The target is a phage tail assembly chaperone from Ktedonobacterales, or possibly one domain of it.

Target sequence: MSWQIIHRVLGLALVDTTFWQALQNDPRTALREGGFQLTEKEQEAFCNLPRNNLSELSQQLLESLPAE

Starting minibinder: SKKLKKLEKFKKDYKKFILKENKNGGKVPKKEAKKFAKKAAKILKLFKGKKYPKDFDKLSDKEFDDAFEDIVFSIQDLLIKVFN

Modelled complex:
């Protein structure tokens, strides 16, 4: 998953509570309706991460980035 | 505190940038992205002691993208830790 997509998803969740709540409830629909063009593998990887709080999700997404 | 007030002011700039970026499908004029990066870099210097180039216009596109990646994740981490 590209860092550009990751920062946009995290940024929107940080500033838009409605999007954050939608992401917690139905992540696939929220990502699609938010205009994020993810592959099926990228969506699956995202949906397998915890979404209980933004700090935990942020840490998990950043740990999934390639070094460099 | 004076540092916290600067961060609260920056949070408004951060929200504006993120909403505009999302409204435009992730596309923001490079001049605007560099302007935001400069503001964020000042905050990161103040709070985390991080140092970035003074003039982003002198960076190649790849150099700027690398700096911008570091800036956006560093600033997001700071905002999440301070404001949840």
């Amino acid at each position: 998953m590209s860092w550009q997509i990751i920062h946009r998803v995290l940024g929107l969740a940080l500033v838009d509570t409605t999007f954050w709540q939608a992401l917690q409830n139905d992540p696939r629909t929220a990502l699609r309706e938010g205009g994020f063009q993810l592959t099926e593998k990228e969506q699956e990887a995202f949906c397998n991460l915890p979404r209980n709080n933004l700090s935990e999700l942020s840490q998990q997404l950043l740990e999934s980035l390639p070094a460099e | 505190s004076k540092k916290l007030k600067k961060l609260e002011k920056f949070k408004k700039d951060y929200k504006k940038f993120i909403l505009k970026e999302n409204k435009n499908g992730g596309k923001v004029p490079k001049k605007e992205a560099k302007k935001f990066a400069k503001k964020a870099a000042k905050i990161l210097k103040l709070f985390k002691g991080k140092k970035y180039p003074k003039d982003f216009d002198k960076l190649s596109d790849k150099e700027f993208d690398d700096a911008f990646e570091d800036i956006v994740f560093s600033i997001q981490d700071l905002l999440i830790k301070v404001f949840n």

All structures and binding outcomes here are computed predictions rather than measurements.

Problem: In the binder's first helix, Leu19 rests on target Val15, while Glu21 lies against target His7 and Arg8 and hydrogen-bonds to the histidine. In its third helix, Ile80 meets target Leu14, Leu54 and Ser55. Does L19M/E21L/I80V weaken or strengthen binding?

Solution: It greatly weakens predicted binding, so the starting design remains the parent sequence. The candidate has no reliable placement on the target. Leucine cannot make Glu21's hydrogen bond, which may matter, but the three mutations cannot be separated here.

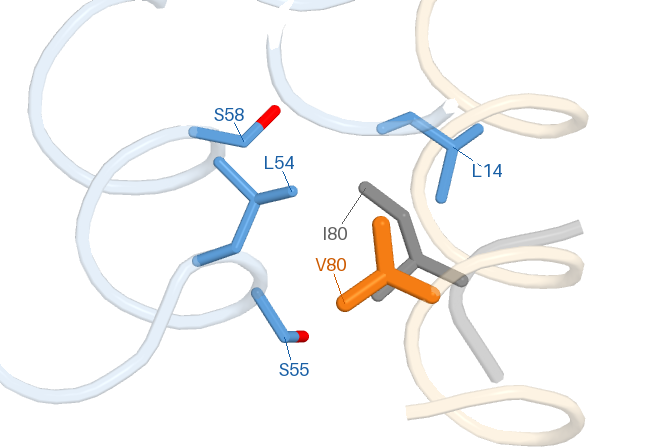
I80V beside target Leu14, Leu54, Ser55 and Ser58, with the old side chain gray, the new one orange and target residues blue. Dashes in these pictures mark polar contacts in a single prediction; the text counts only contacts that most of the models share.

Problem: Binder Ile18 covers target Gly11 and Val15, and binder Leu19 also touches that valine. Is the I18V/L19S variant going to bind worse?

Solution: Yes, it is predicted to bind far worse. Val18 reaches only target Gly11, Ser19 makes no lasting contact, and binder Glu21 loses its hydrogen bond. Shortening both side chains probably leaves the target's hydrophobic Val15 poorly covered.

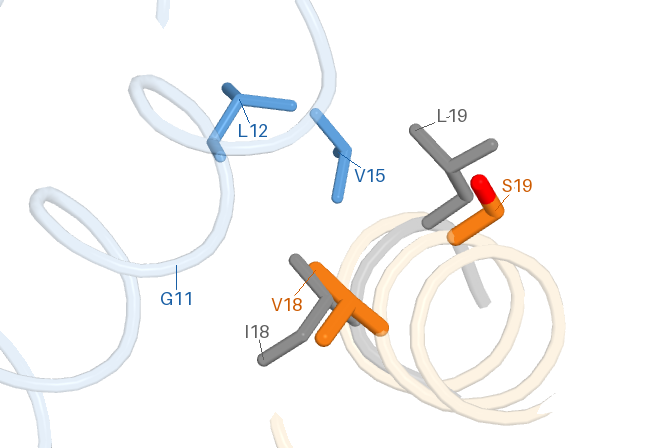
I18V/L19S with target Gly11, Leu12 and Val15.

Problem: Binder Lys15 lies against target Val15, while the binder's loop residue Gly26 and helical Asp65 graze target Arg8 and Trp3, respectively. What is the expected outcome of K15E/G26S/D65I?

Solution: Binding is expected to fall sharply. No dependable bound structure emerges, so contacts cannot explain the loss.

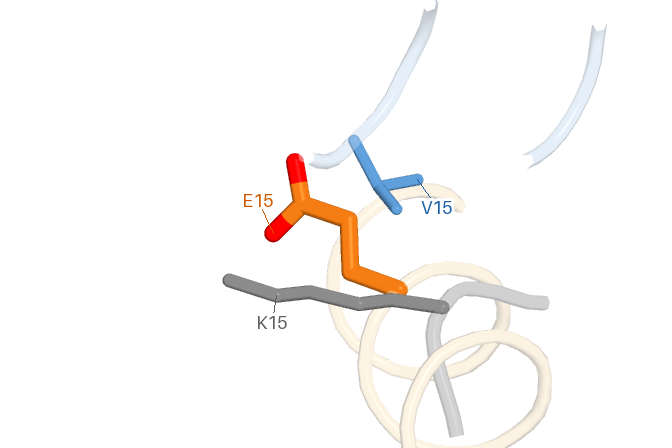
K15E next to target Val15.

Problem: Binder Lys15 touches target Val15, and binder Ile80 sits against target Leu14, Leu54 and Ser55. Is binding diminished in the K15E/I80V variant?

Solution: No, predicted binding is about the same, and the parent sequence stays. Both new residues keep the old contacts, probably because glutamate retains a short carbon stem and valine remains branched and nonpolar. This suggests that their earlier companions, L19M/E21L and G26S/D65I, drove those losses.

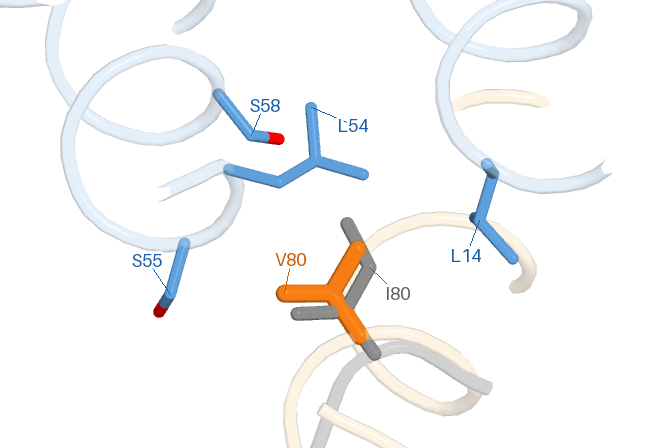
I80V among target Leu14, Leu54, Ser55 and Ser58.

Problem: Binder Glu21 contacts target His7 and Arg8, binder Gly26 brushes that arginine, and binder Phe73 nestles among target Trp3, Ile6, His7, Leu62 and Leu65. Imagine a candidate differing only by E21P/G26E/F73Y. How would its affinity compare?

Solution: Predicted affinity is far lower, with no convincing docked arrangement. Proline may disrupt the first helix, and tyrosine's hydroxyl may suit the largely nonpolar pocket poorly.

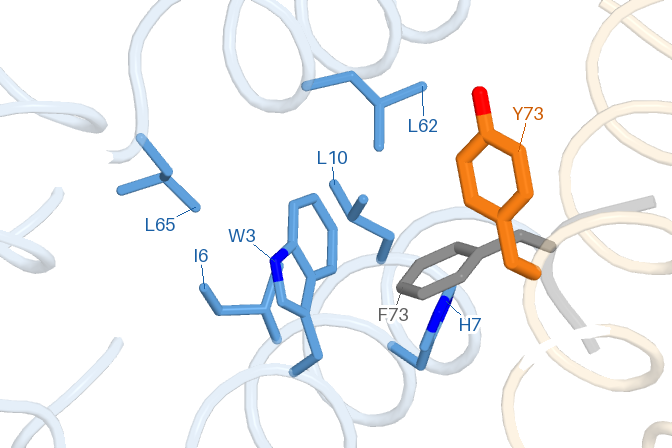
F73Y with target Trp3, Ile6, His7, Leu10, Leu62 and Leu65.

Problem: Binder Lys15 meets target Val15, binder Asp65 skims target Trp3, and binder Phe73 fills the pocket beside that tryptophan. What is the call on K15R/D65R/F73S: keep, cut or indifferent?

Solution: Cut; modelled binding worsens greatly. Arg15 adds a hydrogen bond to the backbone of target Val15, but Arg65 only grazes target Gln4 and Ser73 hardly reaches target His7. Removing the aromatic ring plausibly costs more than the new bond repays.

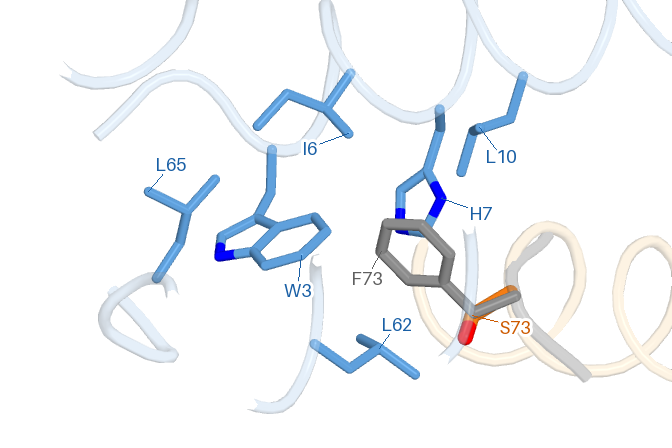
F73S with target Trp3, Ile6, His7, Leu10, Leu62 and Leu65.

Problem: Binder Asn22 lightly touches target Leu12 and Phe36, binder Gln76 hydrogen-bonds to the backbone of target His7, and the binder's terminal Asn84 has no steady partner. Does N22H/Q76N/N84S weaken or strengthen binding?

Solution: It strengthens predicted binding, and this candidate becomes the parent sequence. His22 lies against target Leu12, Gly34 and Phe36, and Asn76 preserves the backbone bond. Ser84 touches target Leu54 and hydrogen-bonds to the backbone of target Ser55. Added contact at both ends of the interface probably outweighs the losses, which include binder Glu21's hydrogen bond.

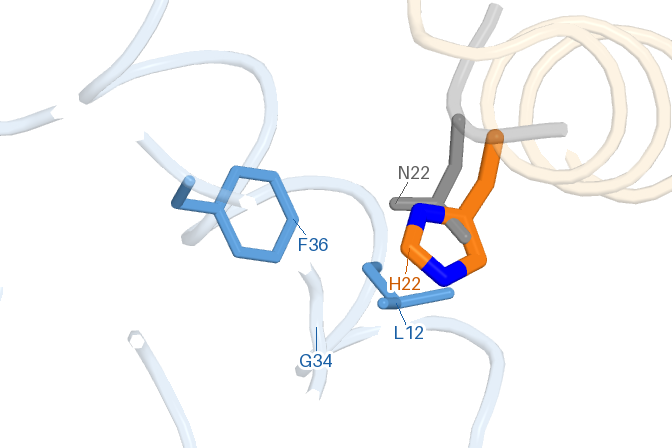
N22H beside target Leu12, Gly34 and Phe36.

Problem: Binder Glu21 now rests on target Arg8, and binder Leu79 just reaches target Leu14. Is E21M/L79Q going to bind worse?

Solution: Yes, it is predicted to bind worse. Both replacements keep similar contacts, though binder Ile18 loses touch with target Leu12. Removing a negative charge near arginine, or putting a polar group in place of leucine, could be responsible.

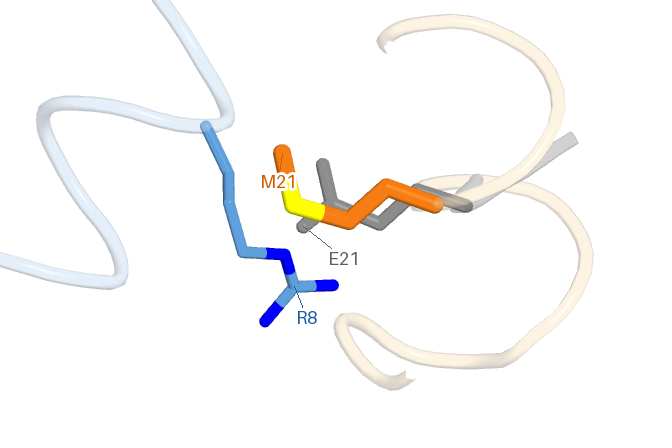
E21M next to target Arg8.

Problem: Binder Tyr14 covers target Leu14 and Val15, binder Glu21 meets target Arg8, and binder Phe73 leans on target Trp3 and His7. What is the expected outcome of Y14W/E21F/F73Y?

Solution: Greatly diminished binding is expected. The binder shifts, leaving Trp14 with glancing contacts, Phe21 with no stable one, and Tyr73 against target Leu62. The bulkier side chains may not fit the original arrangement.

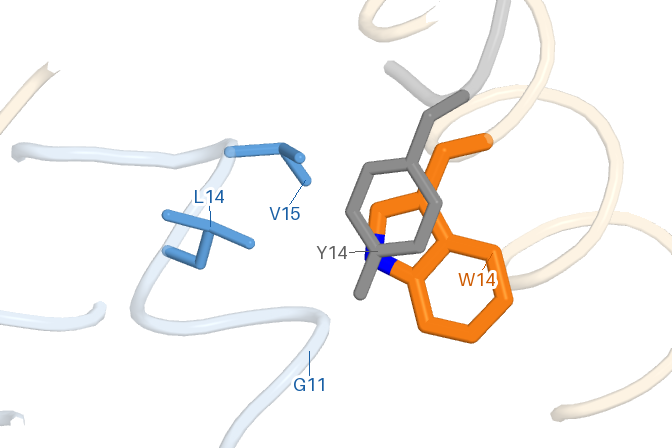
Y14W with target Gly11, Leu14 and Val15.

Problem: Binder Lys15 touches target Val15, binder Asn76 bonds to the backbone of target His7, and binder Phe83 brushes target Leu14. Is binding diminished in the K15M/N76Q/F83Y variant?

Solution: Yes, computed binding is diminished. Met15 keeps its contact and Tyr83 has no steady one, while Gln76 hydrogen-bonds to target His7 and Gly11 and touches target Leu10. These richer contacts do not explain the decline.

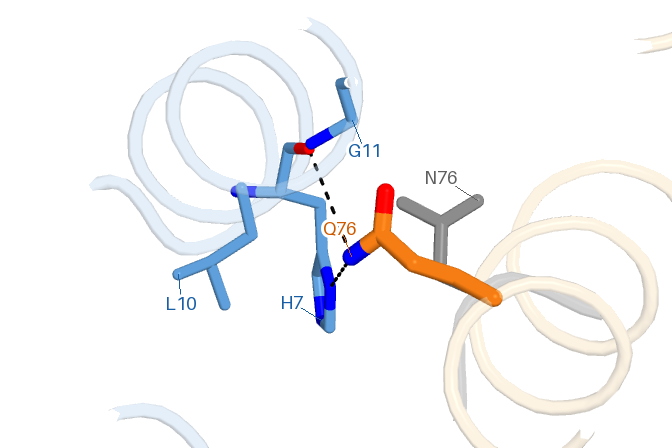
N76Q beside target His7, Leu10 and Gly11.

Problem: Binder Gly26 skims target Arg8, and binder Ile80 contacts target Leu54, Ser55 and Ser58. Imagine the parent sequence with only G26L/I80V added. How would its affinity compare?

Solution: Predicted affinity is lower. Leu26 settles against target Arg8, which gains a salt bridge with binder Glu21, but Val80 loses target Ser58 and binder Phe73 loses target Trp3. Since I80V seemed tolerated earlier, replacing the flexible loop glycine may be the cause, although valine could cost more in this background.

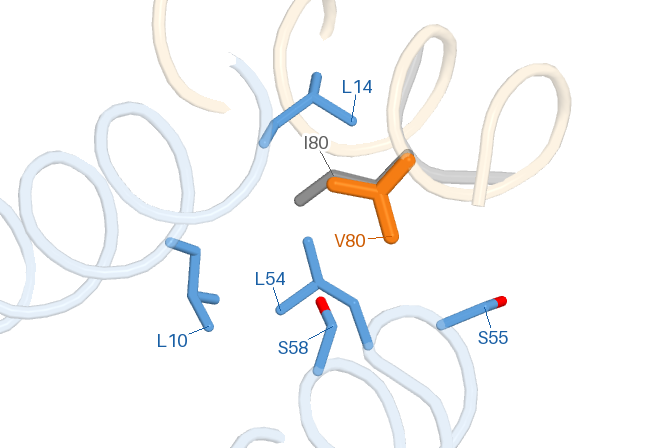
I80V with target Leu10, Leu14, Leu54, Ser55 and Ser58.

Problem: Binder Tyr14 and Lys15 share target Val15, the tyrosine also covers target Leu14, and binder Phe73 meets target Trp3 and His7. Is Y14F/K15L/F73Y one to keep, cut or treat with indifference?

Solution: Cut; predicted binding is far worse, and the binder's placement is uncertain. Every candidate carrying F73Y so far has fared badly, which casts suspicion on the added hydroxyl without isolating it.

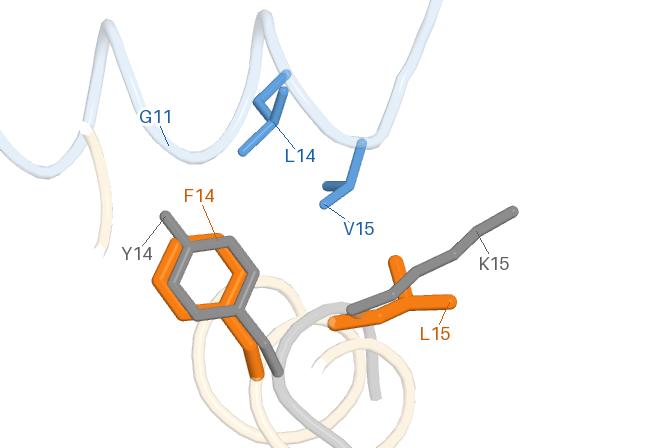
Y14F/K15L beside target Gly11, Leu14 and Val15.

Problem: Binder Leu19 rests on target Val15, and binder Glu69 grazes target Gln4. Does L19S/E69K weaken or strengthen binding?

Solution: It weakens modelled binding. Lys69 reaches target Trp3, but Ser19 scarcely touches target Val15, and binder Asn76 loses its backbone bond, though other hydrogen bonds appear. As with I18V/L19S, serine may be too small and polar to cover the valine.

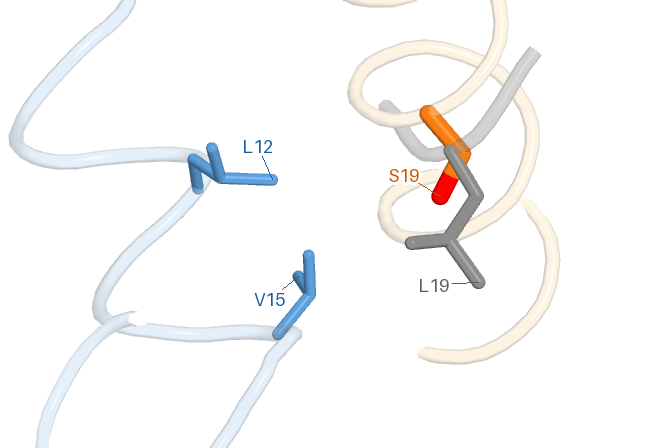
L19S with target Leu12 and Val15.

Problem: Binder Lys11 makes no consistent target contact, while binder Leu19 touches only target Val15. Is the K11Y/L19Y variant going to bind worse?

Solution: No, it is predicted to bind better and becomes the parent sequence. Tyr11 covers target Leu14 and Val15. Tyr19 spans target Leu12, Val15 and Asp16, hydrogen-bonding to the valine's backbone and to the aspartate. Although binder Ser84 loses its hydrogen bond, the two rings probably bury more of this hydrophobic patch, with Tyr19 also satisfying its polar edge.

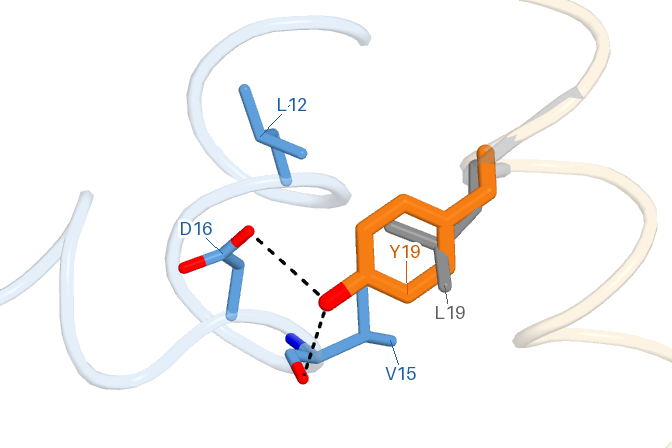
L19Y with target Leu12, Val15 and Asp16.

Problem: Binder Tyr14 lies on target Leu14 and Val15, and binder Phe73 on target Trp3 and His7. What is the expected outcome of Y14L/F73M?

Solution: Much poorer binding is expected. Leu14 of the binder only brushes the target's Leu14, and Met73 keeps target His7 but loses Trp3. Hydrophobicity alone seems insufficient, perhaps because one or both sites need the breadth of a ring.

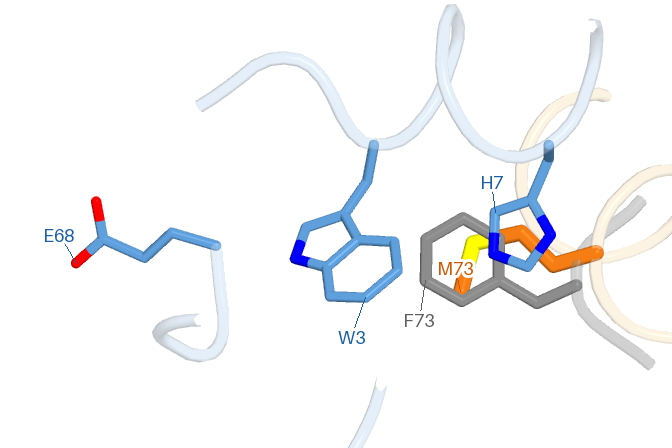
F73M beside target Trp3, His7 and Glu68.

Problem: Binder Phe73 contacts target Trp3 and His7, binder Asn76 bonds to that histidine's backbone, and binder Leu79 skims target Leu14. Is binding diminished by F73Y/N76L/L79T?

Solution: Yes, it is predicted to diminish. Tyr73 trades target Trp3 for Leu62, Leu76 touches target His7 and Leu10 without the hydrogen bond, and Thr79 remains peripheral. Losing the polar anchor and altering the ring's contacts may both contribute.

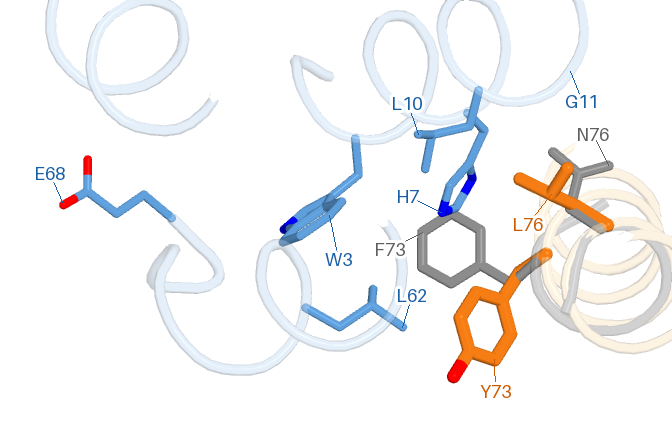
F73Y/N76L with target Trp3, His7, Leu10, Gly11 and Leu62.

Problem: Binder Lys2 has no steady target partner, binder Glu21 lies against target Arg8, and binder Glu69 just reaches target Gln4. Imagine a candidate differing only by K2I/E21Q/E69D. How would its affinity compare?

Solution: Predicted affinity is higher, and these mutations are carried forward. Ile2 stays out of the interface, Gln21 keeps target Arg8, and Asp69 contacts and hydrogen-bonds to target Gln4. Binder Asn76 gains a further hydrogen bond to target His7. The shorter acid may position its carboxylate better, though no single mutation can take the credit.

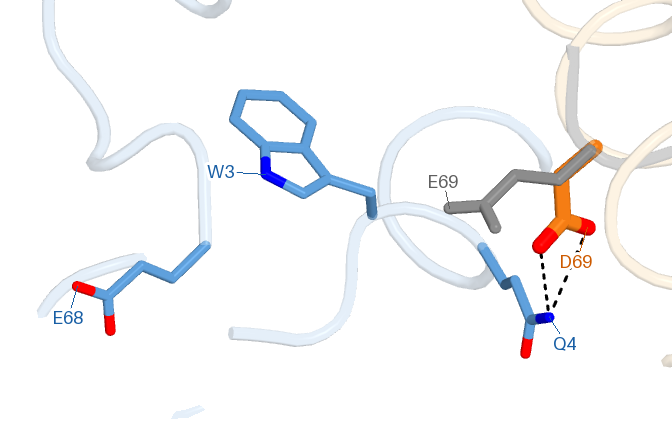
E69D beside target Trp3, Gln4 and Glu68.

The best design overall carries K2I/K11Y/L19Y/E21Q/N22H/E69D/Q76N/N84S. It is predicted to bind far better than the start, with a confidently modelled interface.

Final sequence: SIKLKKLEKFYKDYKKFIYKQHKNGGKVPKKEAKKFAKKAAKILKLFKGKKYPKDFDKLSDKEFDDAFDDIVFSINDLLIKVFS

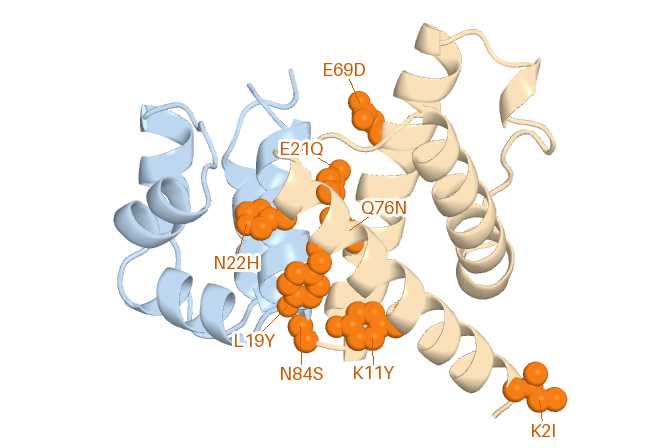
The final complex, with the target pale blue, the binder pale orange and side chains that differ from the start as orange spheres.

The predictions favor broad, largely aromatic cover for the target's Leu12, Leu14 and Val15. The binder's first helix supplies it through Tyr11, Tyr14, Ile18 and Tyr19, helped by Lys15, with Tyr19 also bonding to target Asp16. Binder His22 extends the interface to target Phe36, and a polar Gln21 suits target Arg8. On the binder's third helix, they favor a short hydrogen-bond acceptor at 69 facing target Gln4, phenylalanine at 73 against target Trp3 and His7, asparagine at 76 bonding to that histidine, and a branched hydrophobic residue at 80 near target Leu54, which the binder's small terminal Ser84 also touches.

In the binder, the predictions argue against shrinking positions 18 and 19, putting nonpolar residues or proline at 21, and replacing Tyr14, Gly26 or Phe73, even with similar residues. Each of these changes came with other mutations, so the preferences are inferred from recurring patterns.